# An antibody Fv at the surface of ClpS

Our target is the ATP-dependent Clp protease adapter protein ClpS: MFKVIMHNDDYTSMEFVVEMLMQVFHKSPTEANQIMLHIHFKGNGLCGVFPFEVAETKIAKVHATARAQGYPLRCSLAKA

We begin with this antibody Fv: VH: EVQLQQSGAELVKPGASVKLSCTASGFPIKRAHIHWVKQRPEQGLEWIGRIKTRIGNTKYDPKFQGKATITADTSSNSAYLQLSSLTSEDTAVYYCSRQGSRSPLDYWGQGTLVTVSA VL: DIQMTQSPSSLSASLGGKVTITCKASQDIQKFLAWYQHKPGKGPRLLIHYAFLLHPGIPSRFSGSGSGRDYSFSISNLEPEDIATYYCLQSKGPPTFGGGTKLEIK

Modelled complex:
């Protein structure tokens, strides 16, 4: 099982981060806002824990969607 | 040291076009979205549109479709607002602003006055 | 299109006092609301974002609150430099501004 970690940057909007957390990681609006604020204040935050292949697929989807919107948003993996 | 420097005041005739510039310093505009905002004399702020500078994608408020064209040049770190077929309704101060992670429109230019007069 | 209704349109208050301005959205904006100070001859200044987060360098006498459709902004310990027009902005959808509140200090 792997953690998916989302990283803060100076260009990606809070709105887009919440959108990704809801669409890709299936967070409720309340949970997505809480994670977004954690990323904003702490520099990164936990999106979820998944099997390796699922985590890779979710990261790829976030990166593709972000780049299509002109954002440099980045996620990474860490062992759970 | 994020700054947005706008071009100087314009005095133009009805029916003409004008192109306003907004030059960024302290950040590369290709990693940002640049917004344009209009303020008529004694009126509130109106959002015109924005450009996602990395991909060139634009979006406009319906009121400005056909009136405004937003472009960017990453080599000069600048964004532009072109206004066409000018009328007295276009007399206003025009602001550029950056969309940042904290909020849309977190840093603003000083504004450019456009005066449309016969 | 999300409409923002800001009230009051103007107000007058004494130095050292407190004022409160409200904005109501036509739909839930999930706290994606910012407050700006605007003085003639200058670009607007971001005060508060995400309904309650103070922008760096903004004094703590500025505050914001709210959720859903209903948002408030307050200035305490009013100073002469606070004479300005204040705007809310929603960013849940394409940005729209409230109508503005002109603050005078008597």
């Amino acid at each position: 099982m792997f953690k998916v970690i989302m990283h803060n940057d100076d260009y990606t909007s809070m709105e887009f981060v919440v959108e990704m957390l809801m669409q890709v990681f299936h967070k409720s609006p309340t949970e997505a806002n809480q994670i977004m604020l954690h990323i904003h204040f702490k520099g990164n935050g936990l999106c979820g824990v998944f099997p390796f292949e699922v985590a890779e697929t979710k990261i790829a989807k976030v990166h593709a969607t972000a780049r299509a919107q002109g954002y440099p948003l980045r996620c990474s993996l860490a062992k759970a | 040291e994020v700054q947005l420097q706008q071009s100087g005041a314009e005095l133009v005739k009805p029916g003409a076009s004008v192109k306003l510039s907004c030059t960024a310093s302290g950040f590369p505009i290709k990693r940002a979205h640049i917004h344009w905002v209009k303020q008529r004399p004694e009126q509130g702020l109106e959002w015109i549109g924005r450009i996602k500078t990395r991909i060139g994608n634009t979006k406009y408020d319906p009121k400005f479709q056909g009136k405004a064209t937003i472009t960017a040049d990453t080599s000069s770190n600048s964004a532009y607002l072109q206004l066409s077929s000018l009328t007295s309704e276009d007399t206003a101060v025009y602001y550029c602003s950056r969309q940042g992670s904290r909020s849309p429109l977190d840093y603003w230019g000083q504004g450019t006055l456009v005066t449309v007069s016969a | 299109d999300i409409q923002m209704t800001q009230s009051p349109s103007s107000l007058s208050a004494s130095l050292g006092g407190k004022v409160t301005i409200t904005c109501k959205a036509s739909q839930d904006i999930q706290k994606f609301l910012a407050w700006y100070q605007h003085k003639p001859g200058k670009g607007p200044r971001l005060l508060i974002h995400y309904a309650f987060l103070l922008h760096p360098g903004i004094p703590s006498r500025f505050s914001g609150s709210g959720s859903g459709r209903d948002y408030s902004f307050s200035i305490s310990n009013l100073e002469p430099e606070d004479i300005a027009t204040y705007y809310c902005l929603q960013s849940k959808g394409p940005p729209t501004f409230g109508g503005g509140t002109k603050l005078e200090i008597k």

The site has two sides. The heavy chain mainly faces target loops around D9 to Y11 and Q69 to Y71, while the light chain lies against helices bearing M14, E15, V18, N33, M36, L37 and F41. We number each chain sequentially, without an antibody numbering scheme.

Every structure and outcome here is computed, and none is measured. Each variant is built on the current lead, initially the starting Fv, and compared with it.

## The CDR3 loops and the helical face

We first pair heavy S101->T with light S91->N. Heavy S101 hydrogen-bonds to the backbone of target D9 and touches D10, while light S91 hydrogen-bonds to target E15. The pair seems to diminish predicted affinity. The complex cannot be modelled reliably, so we have no new contacts to read, and either mutation could be responsible.

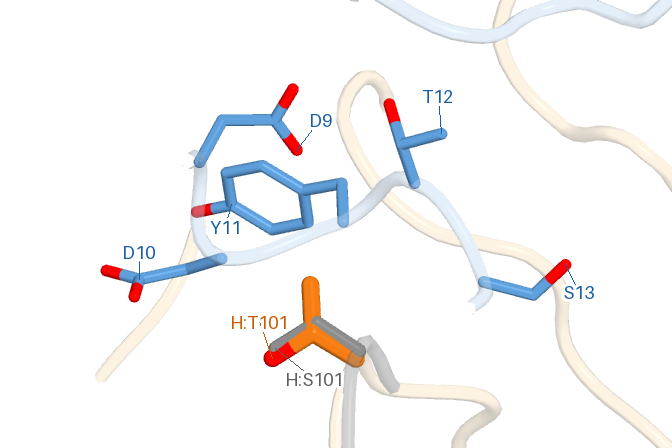
Heavy S101->T near target D9 to S13, with the old side chain gray, the new one orange and target residues blue. Only one of the repeated predictions is pictured each time, with dashes for its possible hydrogen bonds; the text goes by what most predictions agree on, which may be fewer bonds.

Now take light Y50->F and L53->N. Y50 lies against target M14, N33, M36 and L37 and hydrogen-bonds to N33, while L53 rests on F41. With both in place, predicted binding stays about level, and we keep the lead. F50 loses the hydrogen bond and M14 but holds the rest, N53 only grazes F41, and heavy S101 gains a backbone bond to M14. The ring at 50 may matter more than its hydroxyl.

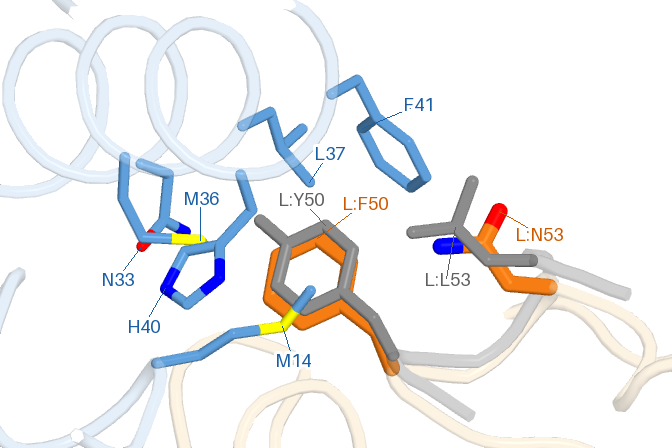
Light Y50->F and L53->N beside target M14, N33, M36, L37 and F41.

Heavy R31->I changes a residue touching target Y11, and light Y50->A removes the ring we just examined. There is reason to expect that together they make binding much weaker. No dependable structure emerges. Alanine would leave the hydrophobic M36 and L37 uncovered, though I31 may contribute too.

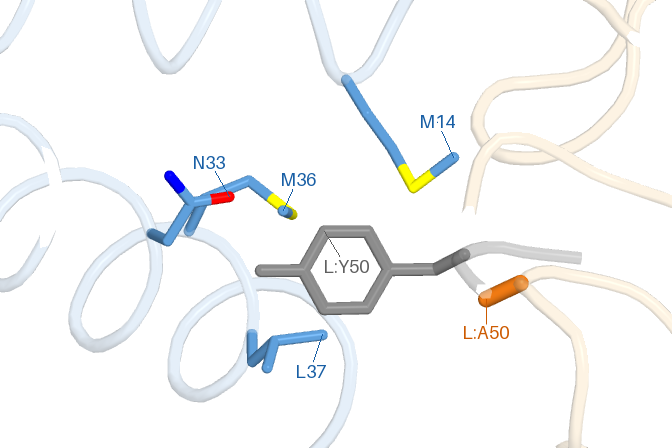
Light Y50->A with target M14, N33, M36 and L37.

Next come heavy F27->Y and light F32->R. F27 only brushes target Y11, whereas F32 covers M14, E15 and V18. These mutations seem to lower predicted affinity, and the binding geometry becomes uncertain. Arginine could in principle pair with E15, but it is probably a poor partner for methionine and valine.

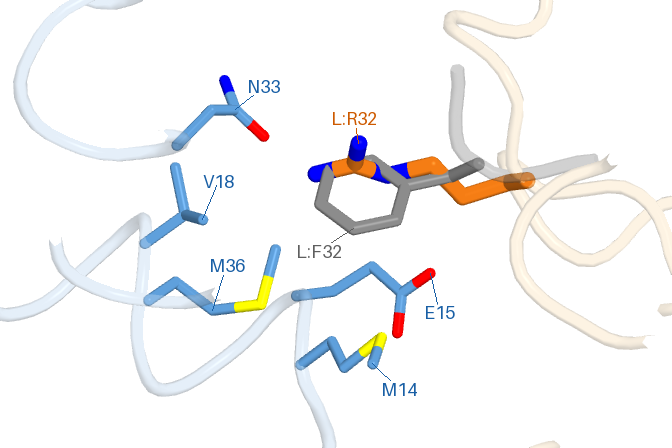
Light F32->R near target M14, E15 and V18.

Light F32->M and S91->D change both the ring over that patch and the hydrogen-bond partner of target E15. With these in place, computed binding falls. We again lack a trustworthy model. Aspartate may repel E15, and methionine lacks a ring's flat face, but we cannot separate the two effects.

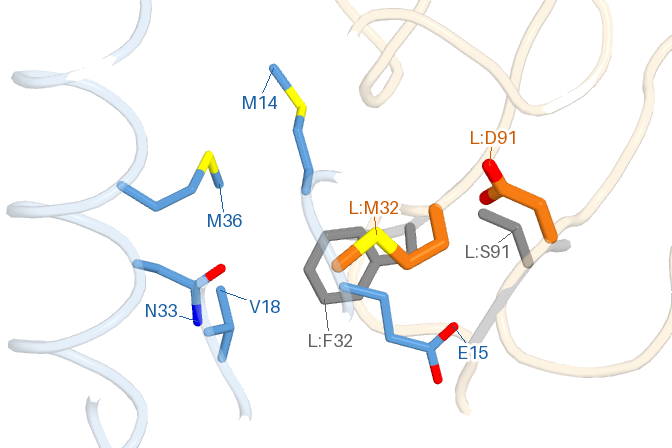
Light F32->M and S91->D around target M14, E15 and V18.

## Contacts across both chains

Heavy S101->W, on its own, replaces the serine beside target D9 and D10. We can expect it to make binding neither stronger nor weaker, so the lead stands. Yet tryptophan reaches N8, D10, T12, M14, V17, I39 and H40, hydrogen-bonds to H40, and makes backbone bonds with D10 and M14. There is evidently room here in the model, but the added contacts bring no clear gain.

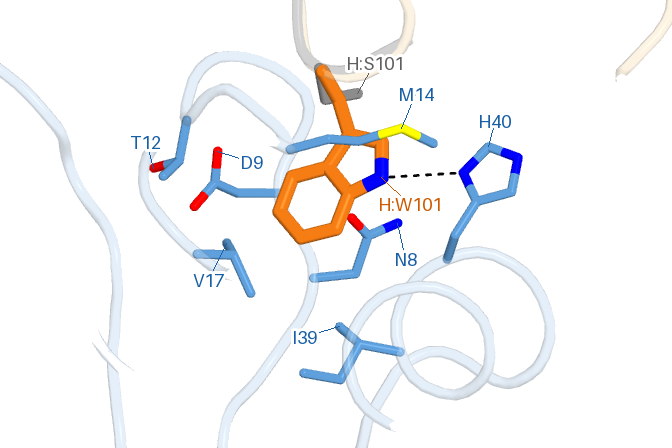
Heavy S101->W among target N8, T12, M14, V17, I39 and H40.

Heavy R31->N and I55->M alter residues touching target Y11 and Q69, respectively. They seem to leave predicted affinity essentially intact, and neither is kept. N31 still meets Y11, M55 has no lasting contact, and light Y50 slips off M14. Neither original side chain appears essential.

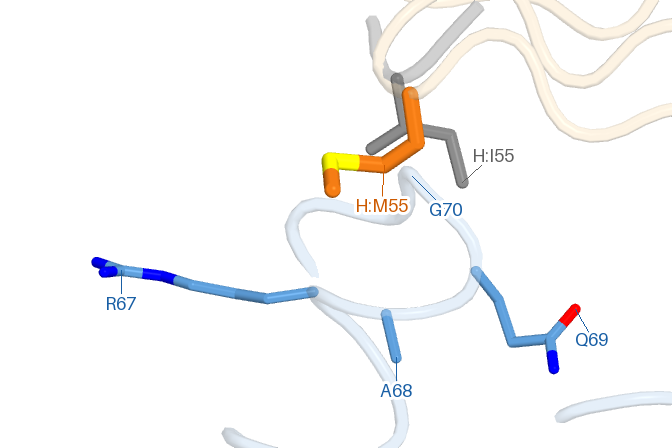
Heavy I55->M near target R67 to G70.

Light F32->L changes only the ring over target M14, E15 and V18. With leucine in place, predicted binding falls. It retains just E15, and light S91 loses its hydrogen bond, although heavy A32 picks up Y11. Hydrophobicity alone appears insufficient: the ring probably spans the patch and helps position S91.

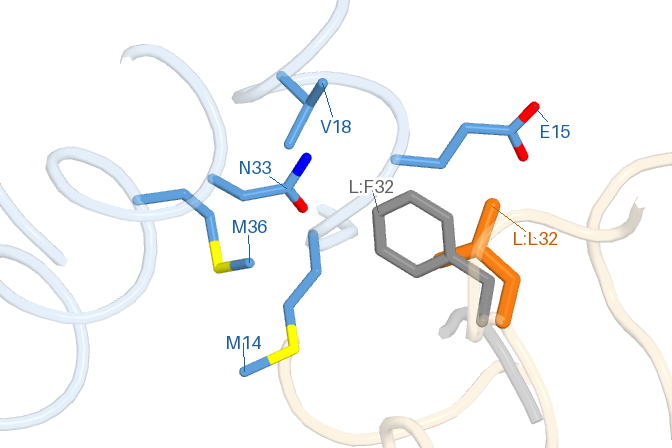
Light F32->L facing target M14, E15 and V18.

We now combine heavy F27->Y, at the fringe of target Y11, with light Y50->A, where the tyrosine meets M14, N33, M36 and L37. There is reason to expect far weaker binding. The Fv cannot be placed with confidence. Both variants containing A50 fare very poorly, which points toward the missing ring without isolating it.

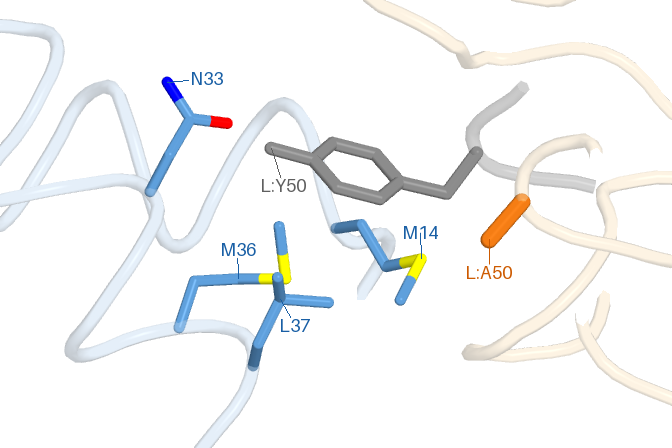
Light Y50->A opposite target M14, N33, M36 and L37.

## Around light CDR2

Light L53->V shortens the side chain resting on target F41. It seems to diminish modelled affinity. Valine still touches F41, and the earlier variant with asparagine here held level, so the contacts do not explain this result.

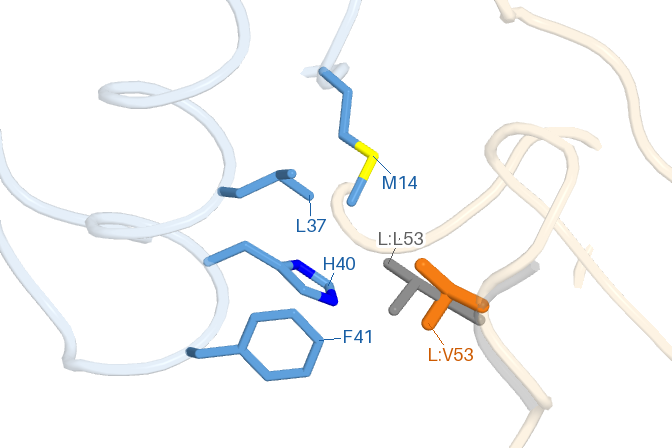
Light L53->V beside target L37, H40 and F41.

Consider heavy P28->T with light F52->Y. P28 just skims target Y11, and F52 has no persistent contact. With both in place, predicted binding rises, and this becomes the current lead. T28 stays clear of the target, and Y52 only brushes L37. Elsewhere, light Q30 gains contact with P29 and a hydrogen bond to N33, while heavy H33 and K52 loosen their hold on Q69. The benefit may come from a small shift of the Fv, attributable to either mutation.

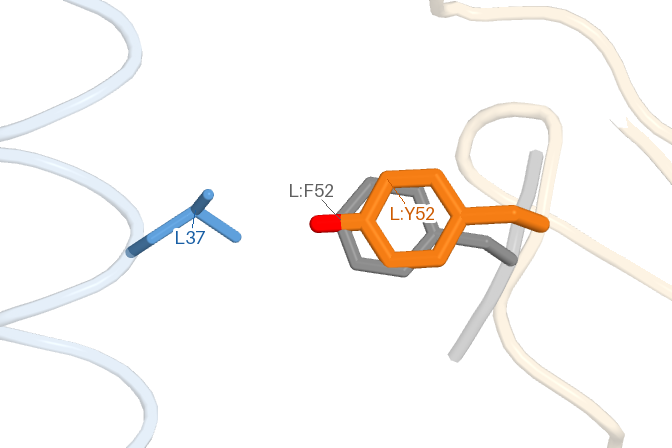
Light F52->Y near target L37.

On this lead we try light Y50->I and Y52->F. Y50 bonds to target N33 and covers M36 and L37, while Y52 skims L37. We have reason to expect weaker binding. I50 touches M14 and M36 but gives up N33 and L37, F52 still skims L37, and heavy I55 loses G70. Isoleucine probably replaces the ring poorly, though undoing Y52 may also cost something.

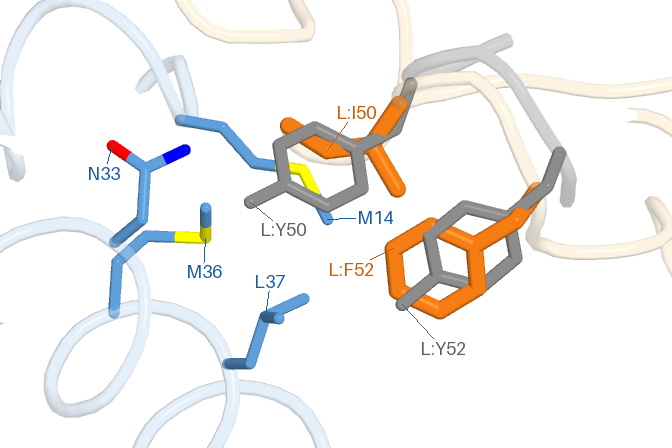
Light Y50->I and Y52->F with target M14, N33, M36 and L37.

## Heavy CDR3 and light CDR1

Next are heavy S101->L and light F32->K. In the current lead, S101 bonds to the backbone of target D10 and touches D10 and Y11, while F32 covers M14, E15, V18 and M36. The pair seems to cut predicted affinity sharply, leaving no reliable geometry. Lysine likely suits that largely hydrophobic patch badly, and leucine's share is unknown.

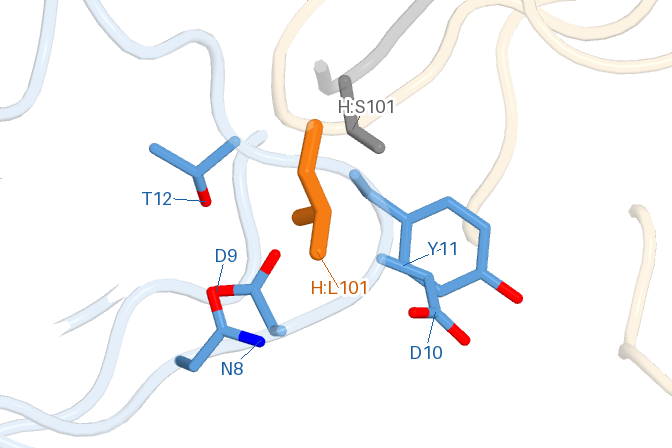
Heavy S101->L near target N8 to T12.

We return to light F32->L alone, now that the ring also reaches target M36. With it in place, computed binding falls steeply. This time no convincing complex forms in the model, which suggests that this lead depends even more on the ring.

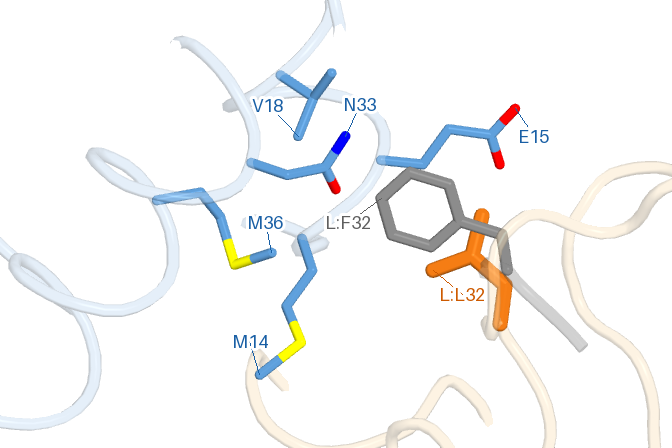
Light F32->L against target M14, E15, V18 and M36.

Heavy S101->L, beside target D10 and Y11, now comes with light L53->Y, beside F41. There is reason to expect that they make binding much weaker. The placement is too uncertain to interpret. Leucine at 101 is common to two large losses, but never appears alone, and bulk is an unlikely explanation given that tryptophan was tolerated.

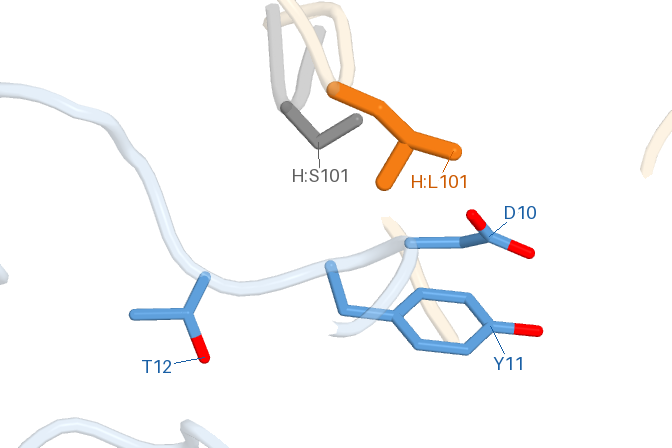
Heavy S101->L near target D10, Y11 and T12, with the variant laid onto the earlier design's pose.

Light F32->Y adds a hydroxyl to the ring over target M14, E15, V18 and M36, and light S91->Y replaces the serine bonded to E15. Together they seem to reduce predicted affinity. Y32 keeps only M14 and E15, Y91 hardly reaches E15, and light Q30 loses P29 and N33. Light K92 gains a salt bridge to E15, and the heavy chain adds contacts with D10 and Y11, but these apparently cannot compensate.

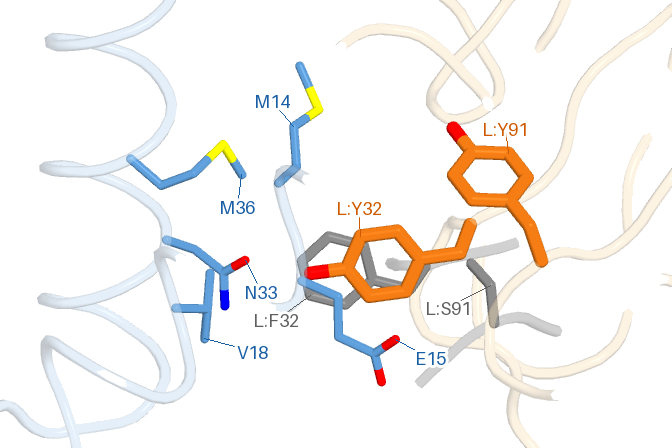
Light F32->Y and S91->Y around target M14, E15, V18 and M36.

## The heavy loops near D10 and Y11

Heavy I29->F changes a CDR1 residue with no sustained target contact. With it in place, predicted binding rises, and we carry it forward. F29 does not engage the target either, but neighboring heavy T28 now hydrogen-bonds to Y11 through both backbone and side chain. Heavy R54 and I55 lose G70, and light Q30 loses P29. The larger residue may work indirectly, by reshaping its loop.

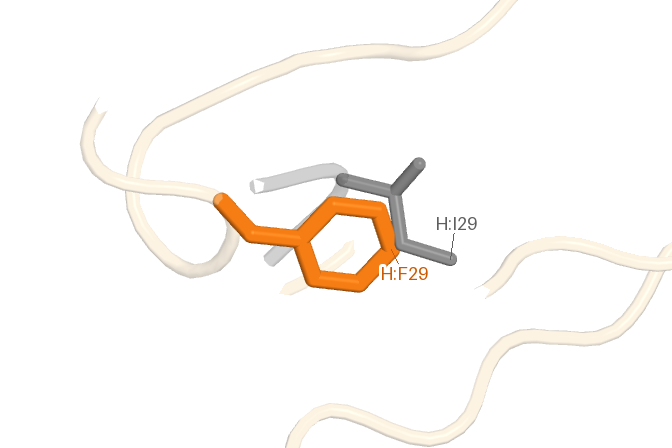
Heavy I29->F, with no target residue close enough to be drawn.

Now take heavy S101->T with R102->K. S101 touches target D10 and Y11 and shares a backbone bond with M14, while R102 lies against H40 and hydrogen-bonds to it. There is reason to expect stronger binding, and this variant becomes the lead. T101 keeps only D10. K102 still touches H40 but now bonds to N8 and the backbone of D9 and T12. Heavy K52 gains a bond to the Q69 backbone and light Q30 regains P29, while heavy T28 loses its Y11 bonds and light L53 leaves F41. Lysine's compact amine plausibly suits this cluster of acceptors, although neither mutation is tested alone.

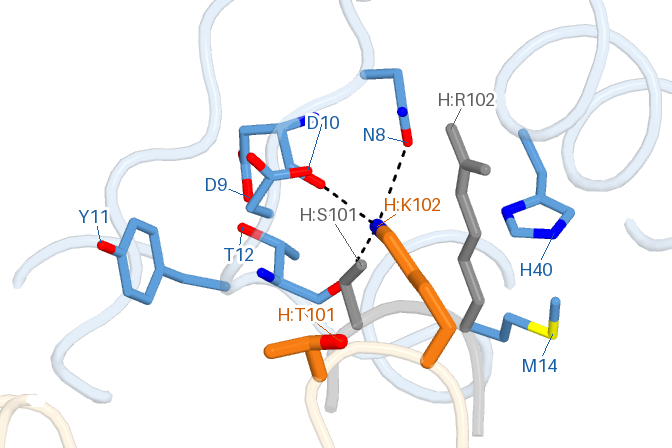
Heavy S101->T and R102->K among target N8 to T12, M14 and H40.

## The assembled interface

That variant is our best overall, with a confidently modelled interface and predicted binding far better than at the start. It carries heavy P28->T, I29->F, S101->T and R102->K, plus light F52->Y.

Its sequence is: VH: EVQLQQSGAELVKPGASVKLSCTASGFTFKRAHIHWVKQRPEQGLEWIGRIKTRIGNTKYDPKFQGKATITADTSSNSAYLQLSSLTSEDTAVYYCSRQGTKSPLDYWGQGTLVTVSA VL: DIQMTQSPSSLSASLGGKVTITCKASQDIQKFLAWYQHKPGKGPRLLIHYAYLLHPGIPSRFSGSGSGRDYSFSISNLEPEDIATYYCLQSKGPPTFGGGTKLEIK

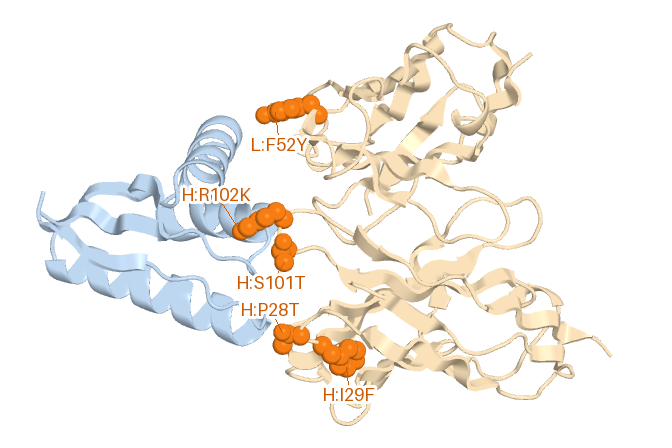
The final complex, with the target pale blue, the binder pale orange and side chains that differ from the start as orange spheres.

So what does ClpS want from a binder? On the helices, the predictions favor phenylalanine at light 32 over target M14, E15, V18 and M36, and an aromatic ring at light 50 over M36 and L37. They favor a small hydrogen-bond donor at light 91 for E15, with light Q30 reaching P29 and N33.

On the loops, they favor threonine at heavy 101 beside D10, paired with lysine at 102 donating hydrogen bonds to N8, D9 and T12. Heavy R31, H33 and K52 meet Y11, Y71 and Q69, and phenylalanine at heavy 29 appears to help from behind the interface.

They argue against trading either light-chain ring for an aliphatic side chain, putting charge at light 32, or using valine at light 53. Replacing light S91 or placing leucine at heavy 101 also looks unfavorable, though that evidence comes only from paired mutations. Adding bulk just to collect contacts brings no predicted advantage.